Scientist: The target is a DUF3630 domain-containing protein from Alteromonas: MPPHAANLTHAIQLTEHGVTLALPLPQTPLKTQQWVAQFGARFALNLGEPDWGADRYQIALSNEVVSCLLCIEWLCEAIWLEPLGASQSPQQLHRYLIDRLKTENA

The starting binder is a nanobody, numbered sequentially along the chain: EVQLVESGGGLVQPGRSLTLSCAASGFTVSTSSMPWYRQAPGKQRELVAAIMRNRTYYADSVKGRFTISRDNAKNSIYLQMNSLRPEDTALYYCQAGRDHDRPRIYWGQGTQVTVSS

Here is the predicted structure of the unmutated complex.
């Protein structure tokens, strides 16, 4: 995840079913691991075990406040998050990420 | 108030099957992405399976052996566990999310699965 993106707020987009990340996709397995580790550190999320498919990658990210599944699909050129758990909504997940950006920028 | 009750655990021999259930109240499972987690002694809690609107997720260690499903009429989710192994021994949870009265994710007692010969 590029840590210097001038406006990560615009890259983190609420959708009907989750949060889409308008960021460049990592192109290798090593860069994907680094990207996800940087994302987890940036947003204070614990990383689960990665799940590799043919052209997709999934990993659970969570803490005491949010739980979600991060998904990457290379054929669709997409990175997104889906909230997990009862009462977890796209709006709550999006708010958490945006609030975390404001805290880190202070 | 959101409540989740896990059940169906037990002691079984390797190679046997169990079905776990998670009965929900205070929300509708058909509109939620619902996980099963597990935690073995001395290990971190891990996501085992999740059921979403249009797809499912399975951890590599359980693919082909576990199946998650949803029964909207009973407002419940299930985890069918086949070909159980000793390493599947753990406390299994369906997760409860935050609500107005609980600002953090909370966990119930779970249901114990023990696979031993």
């Amino acid at each position: 995840m590029p840590p210097h993106a001038a406006n990560l707020t615009h890259a983190i987009q609420l959708t009907e079913h989750g949060v889409t990340l308008a960021l460049p996709l990592p192109q290798t397995p090593l860069k994907t691991q680094q990207w996800v580790a940087q994302f987890g550190a940036r947003f204070a999320l614990n990383l689960g075990e990665p799940d590799w498919g043919a052209d997709r990658y999934q990993i659970a990210l969570s803490n005491e406040v949010v739980s979600c599944l991060l998904c990457i699909e290379w054929l669709c050129e997409a990175i997104w998050l889906e909230p997990l758990g009862a009462s977890q909504s796209p709006q709550q997940l999006h708010r958490y990420l945006i609030d975390r950006l404001k805290t880190e920028n202070a | 108030e959101v409540q989740l009750v896990e059940s169906g655990g037990g002691l079984v021999q390797p190679g046997r099957s169990l079905t776990l259930s998670c009965a929900a109240s205070g929300f509708t499972v058909s509109t939620s992405s619902m996980p099963w987690y597990r935690q073995a002694p001395g290990k971190q809690r891990e996501l085992v399976a999740a059921i979403m609107r249009n797809r499912t997720y399975y951890a590599d260690s359980v693919k082909g052996r576990f199946t998650i499903s949803r029964d909207n009429a009973k407002n419940s989710i299930y985890l069918q566990m086949n070909s159980l192994r000793p390493e599947d021994t753990a406390l299994y949870y369906c997760q409860a999310g935050r609500d107005h009265d609980r600002p953090r994710i909370y966990w119930g007692q779970g249901t114990q699965v023990t696979v031993s010969s």

Colleague: All the structures and effects on binding here are computed from a model's assessment of the interface, not measured.

Scientist: Would aspartate in place of Asn54, in CDR2, make the binder better?

Colleague: Probably, yes, though the contacts don't explain why. Asn54 has no steady partner, and the aspartate sits near the target's Glu82, a like charge. Elsewhere, the backbone of binder Asp60 gains a hydrogen bond to target Glu49, while some packing against target Val65 and Ser67 is lost. This design becomes the parent, the one further changes build on.

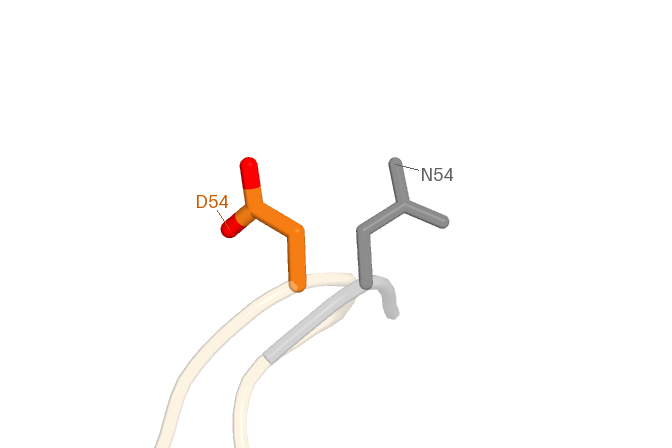
Aspartate in place of Asn54, with the old side chain gray and the new one orange; target residues, blue in close-ups, are too distant to appear here. Only one of the repeated predictions is pictured each time, with dashes for its possible hydrogen bonds; only those that persist from model to model count as bonds in the text.

Scientist: Say we put lysine in place of Arg53, next door. Gain, loss, or no real change in binding?

Colleague: A predicted loss. Arg53 lies against the target's His17 and hydrogen-bonds to it. Lysine gives up both contacts for a salt bridge with target Glu16. Positive charge alone seems insufficient, and arginine's flat guanidinium group may suit the histidine ring better.

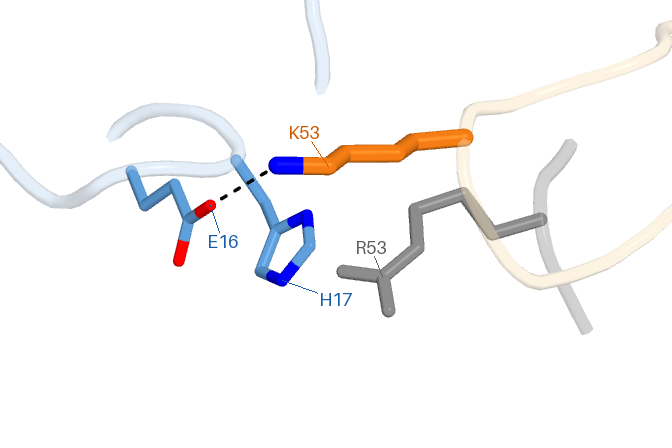
Lysine in place of Arg53, with target Glu16 and His17.

Scientist: Could phenylalanine in place of Tyr57, also in CDR2, cost the binder some of its grip?

Colleague: No, the predicted grip stays about as before. Tyrosine rests against target Asp51 and Leu69 and hydrogen-bonds to the backbone of Glu49. Phenylalanine keeps that packing and adds target Gln58, but the hydrogen bond goes, as does the one from binder Asp60. That suggests the ring matters more than the hydroxyl. The parent keeps tyrosine.

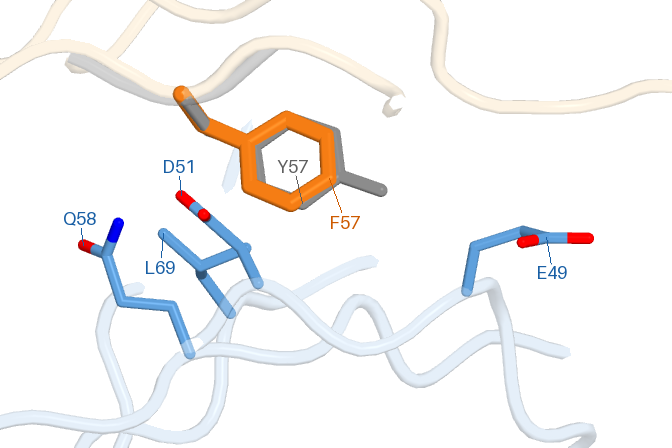
Phenylalanine in place of Tyr57, with target Glu49, Asp51, Gln58 and Leu69.

Scientist: Would glutamine in place of Arg53 improve the binder?

Colleague: Probably not; it looks worse than the parent. Glutamine still hydrogen-bonds to target His17 but no longer packs against it, so a hydrogen bond alone may not be enough. Other shifts cloud that reading: binder Ser33 and Tyr57 pick up contacts, while two hydrogen bonds to target Glu49 disappear.

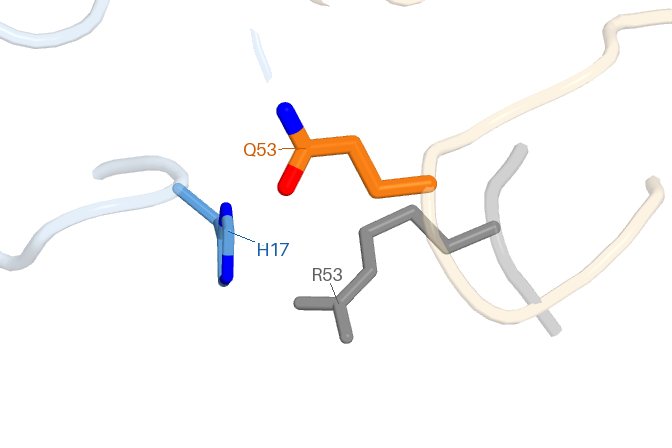
Glutamine in place of Arg53, with target His17.

Scientist: Suppose the binder has histidine in place of Ile105, in CDR3. Gain, loss, or no real change?

Colleague: A large predicted loss. Ile105 makes a backbone-to-backbone hydrogen bond with target Glu64 and nestles against the loop of Glu64, Val65 and Val66. With histidine, the binder cannot be placed reliably, so its contacts are unknown. A polar ring plausibly makes a poor partner for two valines.

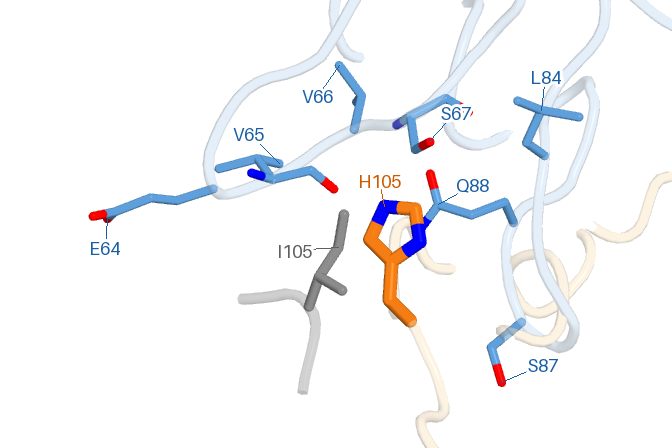
Histidine in place of Ile105, overlaid on the parent's pose, with target residues including Glu64, Val65 and Val66.

Scientist: Could arginine in place of Tyr57 loosen the binder's hold?

Colleague: Yes, the modelled hold loosens sharply, and no trustworthy arrangement of the complex emerges. Tyrosine's acidic partners, target Glu49 and Asp51, might seem to invite a positive charge. But the ring also covers target Leu69, and a flexible, charged chain probably cannot replace that packing.

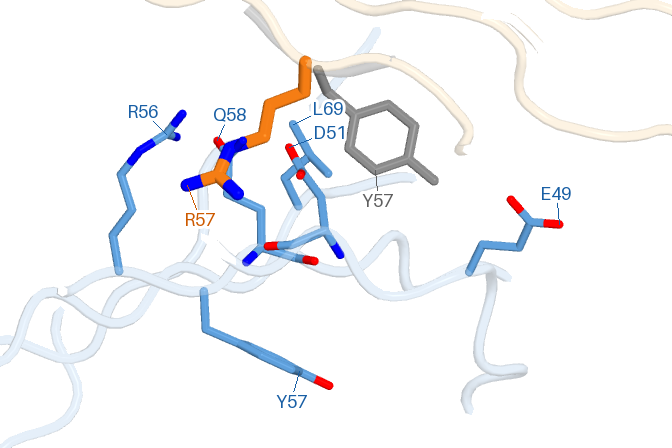
Arginine in place of binder Tyr57, overlaid on the parent's pose, with target residues including Glu49, Asp51 and Leu69.

Scientist: Would lysine in place of Ser33, in CDR1, make a better binder?

Colleague: Probably not; it looks far worse. The backbone of Ser33 hydrogen-bonds to that of target Gly85, so the chains run close together here. The lysine design has no dependable pose to inspect, but a long, charged side chain may simply not fit where serine does.

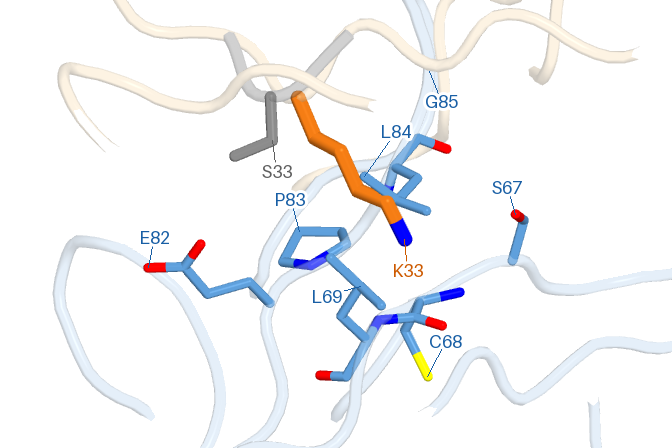
Lysine in place of Ser33, overlaid on the parent's pose, with target residues including Glu82, Pro83, Leu84 and Gly85.

Scientist: Say we put serine in place of the binder's Arg53. Does binding rise, fall or stay level?

Colleague: It is predicted to fall. Serine makes no lasting contact with the target, presumably being too short to reach His17 as arginine does. The hydrogen bond from binder Asp60 to target Glu49 is lost too.

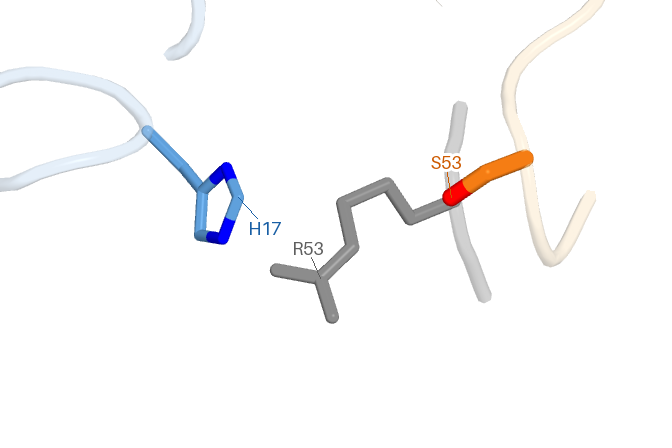
Serine in place of Arg53, with target His17.

Scientist: Could glutamate in place of Tyr57 cost the binder some grip?

Colleague: Yes, the expected grip is much weaker, and where the binder sits becomes uncertain. The change removes the ring that lies on target Asp51 and Leu69, and would bring negative charge near target Glu49 and Asp51. Repulsion may contribute, but since arginine also fares badly, the missing ring is the simpler explanation.

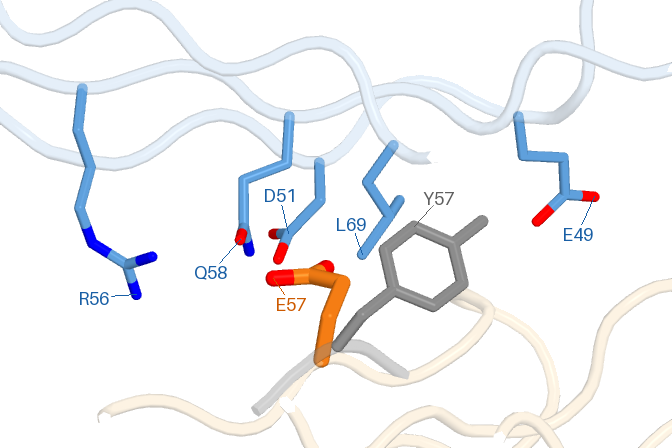
Glutamate in place of Tyr57, overlaid on the parent's pose, with target residues including Glu49, Asp51 and Leu69.

Scientist: Would the binder do better with glutamate in place of Arg53?

Colleague: Probably not; it looks far worse. Glutamate only grazes target His17, and a hydrogen bond gained between binder Gln95 and the backbone of target Leu84 doesn't compensate. Lysine, glutamine and serine also lose the histidine packing but cost less, so the negative charge may add a penalty, perhaps through nearby target Glu16.

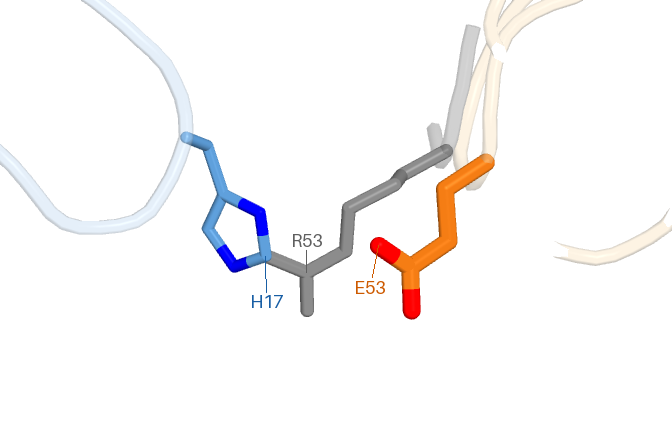
Glutamate in place of Arg53, with target His17.

Scientist: Take leucine in place of the binder's Ile105. Gain, loss, or no real change?

Colleague: A predicted gain. Leucine keeps the backbone hydrogen bond to target Glu64 and the packing along Glu64, Val65 and Val66, and it also reaches target Gln88. Branching farther from the backbone may let an equally hydrophobic side chain span both target loops. Elsewhere, binder Arg55 now leans on target Arg56. This is the new parent, carrying Asp54 and Leu105.

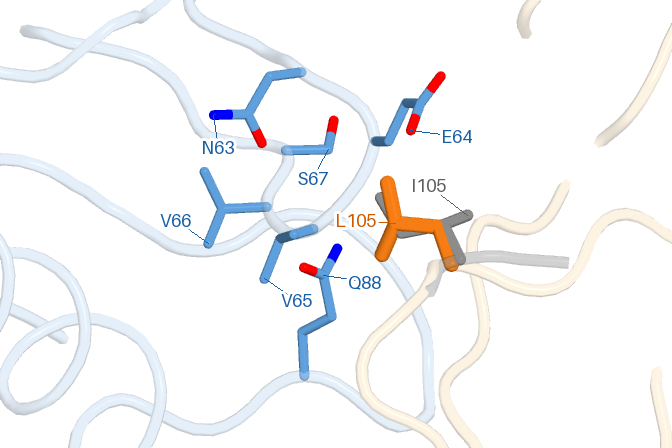
Leucine in place of Ile105, with target residues including Glu64, Val65, Val66 and Gln88.

Scientist: Could alanine in place of Arg104, its CDR3 neighbour, weaken the grip?

Colleague: Yes, the predicted grip weakens greatly. In the parent, Arg104 forms a salt bridge with target Glu64. Alanine has neither the charge nor the reach for that, and the model finds no convincing placement for this design. The arginine likely helps anchor CDR3 to that target loop.

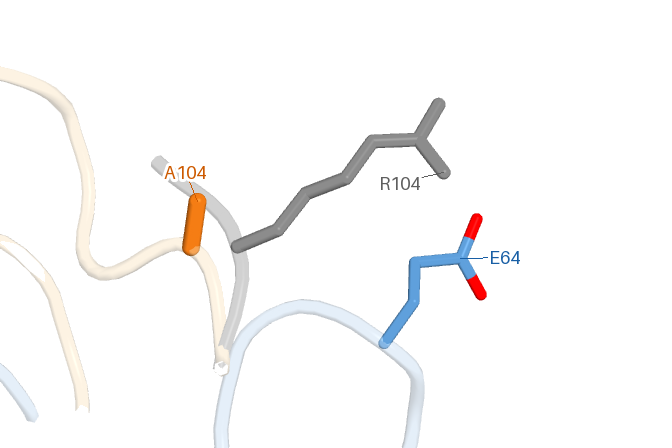
Alanine in place of Arg104, with target Glu64.

Scientist: Would histidine in place of Ser32, in CDR1, make the binder better?

Colleague: Probably, yes. Serine has no consistent contact, whereas histidine settles against target Ala86, apparently bridging a gap with its larger side chain. The benefit may be partly indirect: binder Tyr37 gains packing on target Ser67, and target Glu49 gains packing from binder Ala59 and a hydrogen bond from the backbone of binder Ser61. His32 joins Asp54 and Leu105 in the parent.

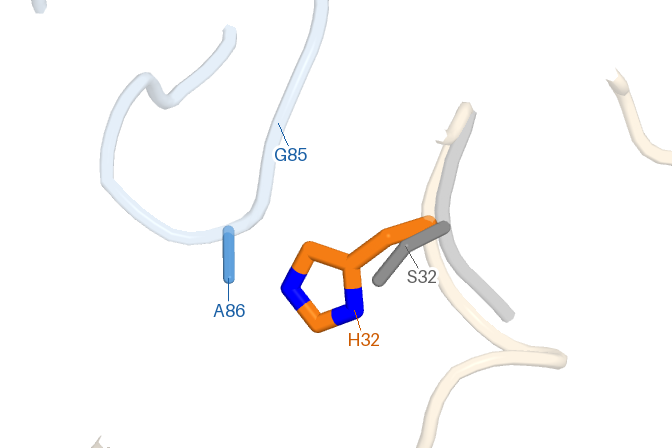
Histidine in place of Ser32, with target Gly85 and Ala86.

Scientist: Say the binder gets phenylalanine in place of Leu105. Gain, loss, or no real change?

Colleague: No real change is predicted. Phenylalanine preserves the backbone bond and the packing on target Glu64 through Val66, trading target Gln88 for Ser67. Binder Tyr37 loses its own packing on Ser67, while binder Met34 gains some on target Gly85. The site seems to have room for a ring, so histidine's trouble there is more likely polarity than size. Leucine stays.

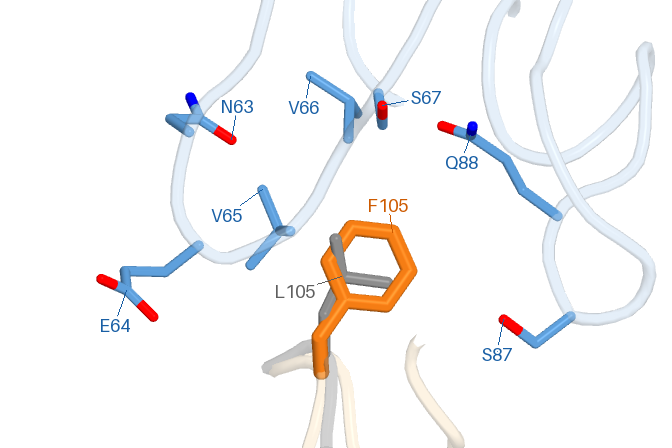
Phenylalanine in place of Leu105, with target residues including Glu64, Val65, Val66, Ser67 and Gln88.

Scientist: On this parent, could arginine in place of Tyr57 cost the binder some grip?

Colleague: Yes, the computed grip again drops steeply, leaving no reliable pose. Here tyrosine lies against target Gln58 as well as Asp51 and Leu69, and still bonds to the Glu49 backbone. The gains from His32 and Leu105 apparently cannot cover for losing that ring.

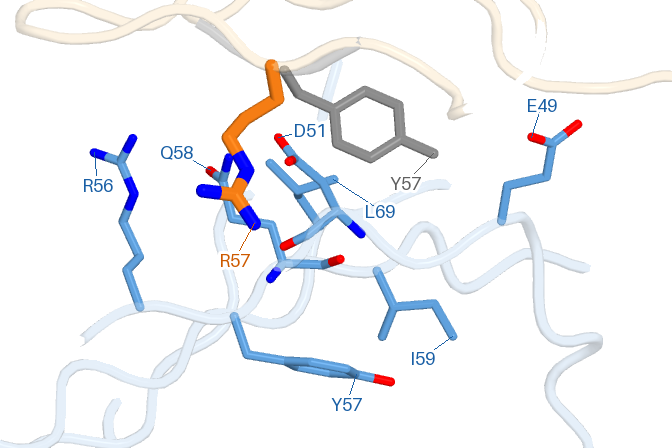
Arginine in place of binder Tyr57, overlaid on the parent's pose, with target residues including Glu49, Asp51, Gln58 and Leu69.

Scientist: Would glutamate in place of Tyr57 improve this same parent?

Colleague: Probably not; it looks far worse. The complex is too uncertain to show what, if anything, replaces tyrosine's contacts with target Glu49, Asp51, Gln58 and Leu69. Both charges fare badly in two parents while phenylalanine is tolerated, which points to a need for an uncharged packing surface.

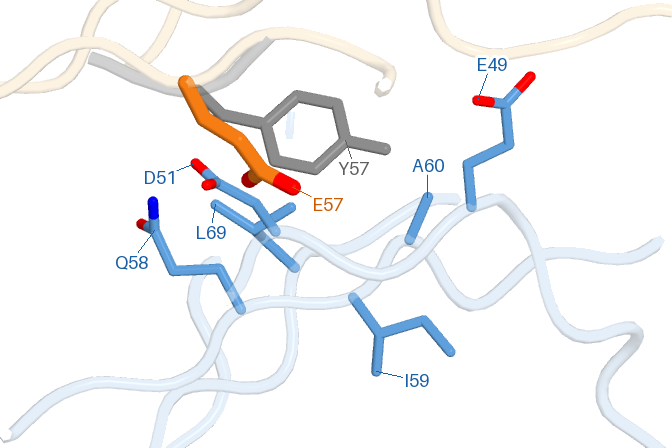
Glutamate in place of Tyr57, overlaid on the parent's pose, with target residues including Glu49, Asp51, Gln58 and Leu69.

Scientist: Which design ranks highest overall?

Colleague: The one with His32, Asp54 and Leu105. It is predicted to be far better than the start, with a confidently modelled interface.

Its sequence is: EVQLVESGGGLVQPGRSLTLSCAASGFTVSTHSMPWYRQAPGKQRELVAAIMRDRTYYADSVKGRFTISRDNAKNSIYLQMNSLRPEDTALYYCQAGRDHDRPRLYWGQGTQVTVSS

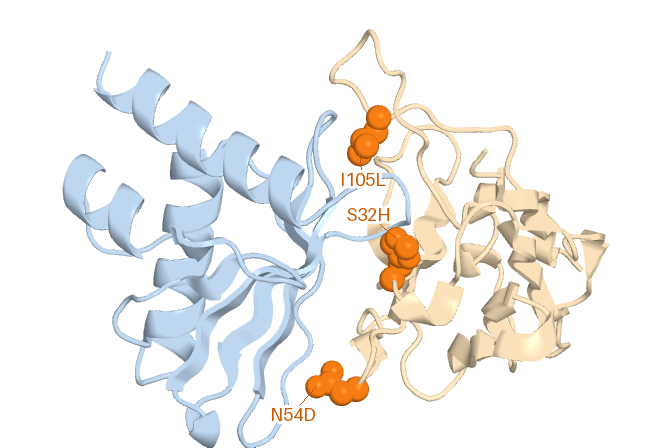
The whole final complex, with the target pale blue, the binder pale orange and side chains that differ from the start as orange spheres.

Scientist: So what does this target want from a binder?

Colleague: In CDR2, the predictions favor arginine at 53 against target His17, and an aromatic ring at 57, tyrosine or phenylalanine, over target Asp51, Gln58 and Leu69. They also prefer aspartate to asparagine at 54, for unclear reasons. In CDR3, they favor arginine at 104 beside target Glu64 and a hydrophobic residue at 105 against target Val65 and Val66, with leucine ahead of isoleucine and phenylalanine about level with leucine. In CDR1, they favor histidine at 32 on target Ala86 and a small serine at 33, where the backbone meets target Gly85.

The changes they count against are lysine, glutamine, serine and especially glutamate at 53, either charge at 57, lysine at 33, alanine at 104 and histidine at 105. Although this face of the target carries several acidic residues, the predictions favor preserving close packing over adding positive charge at its expense.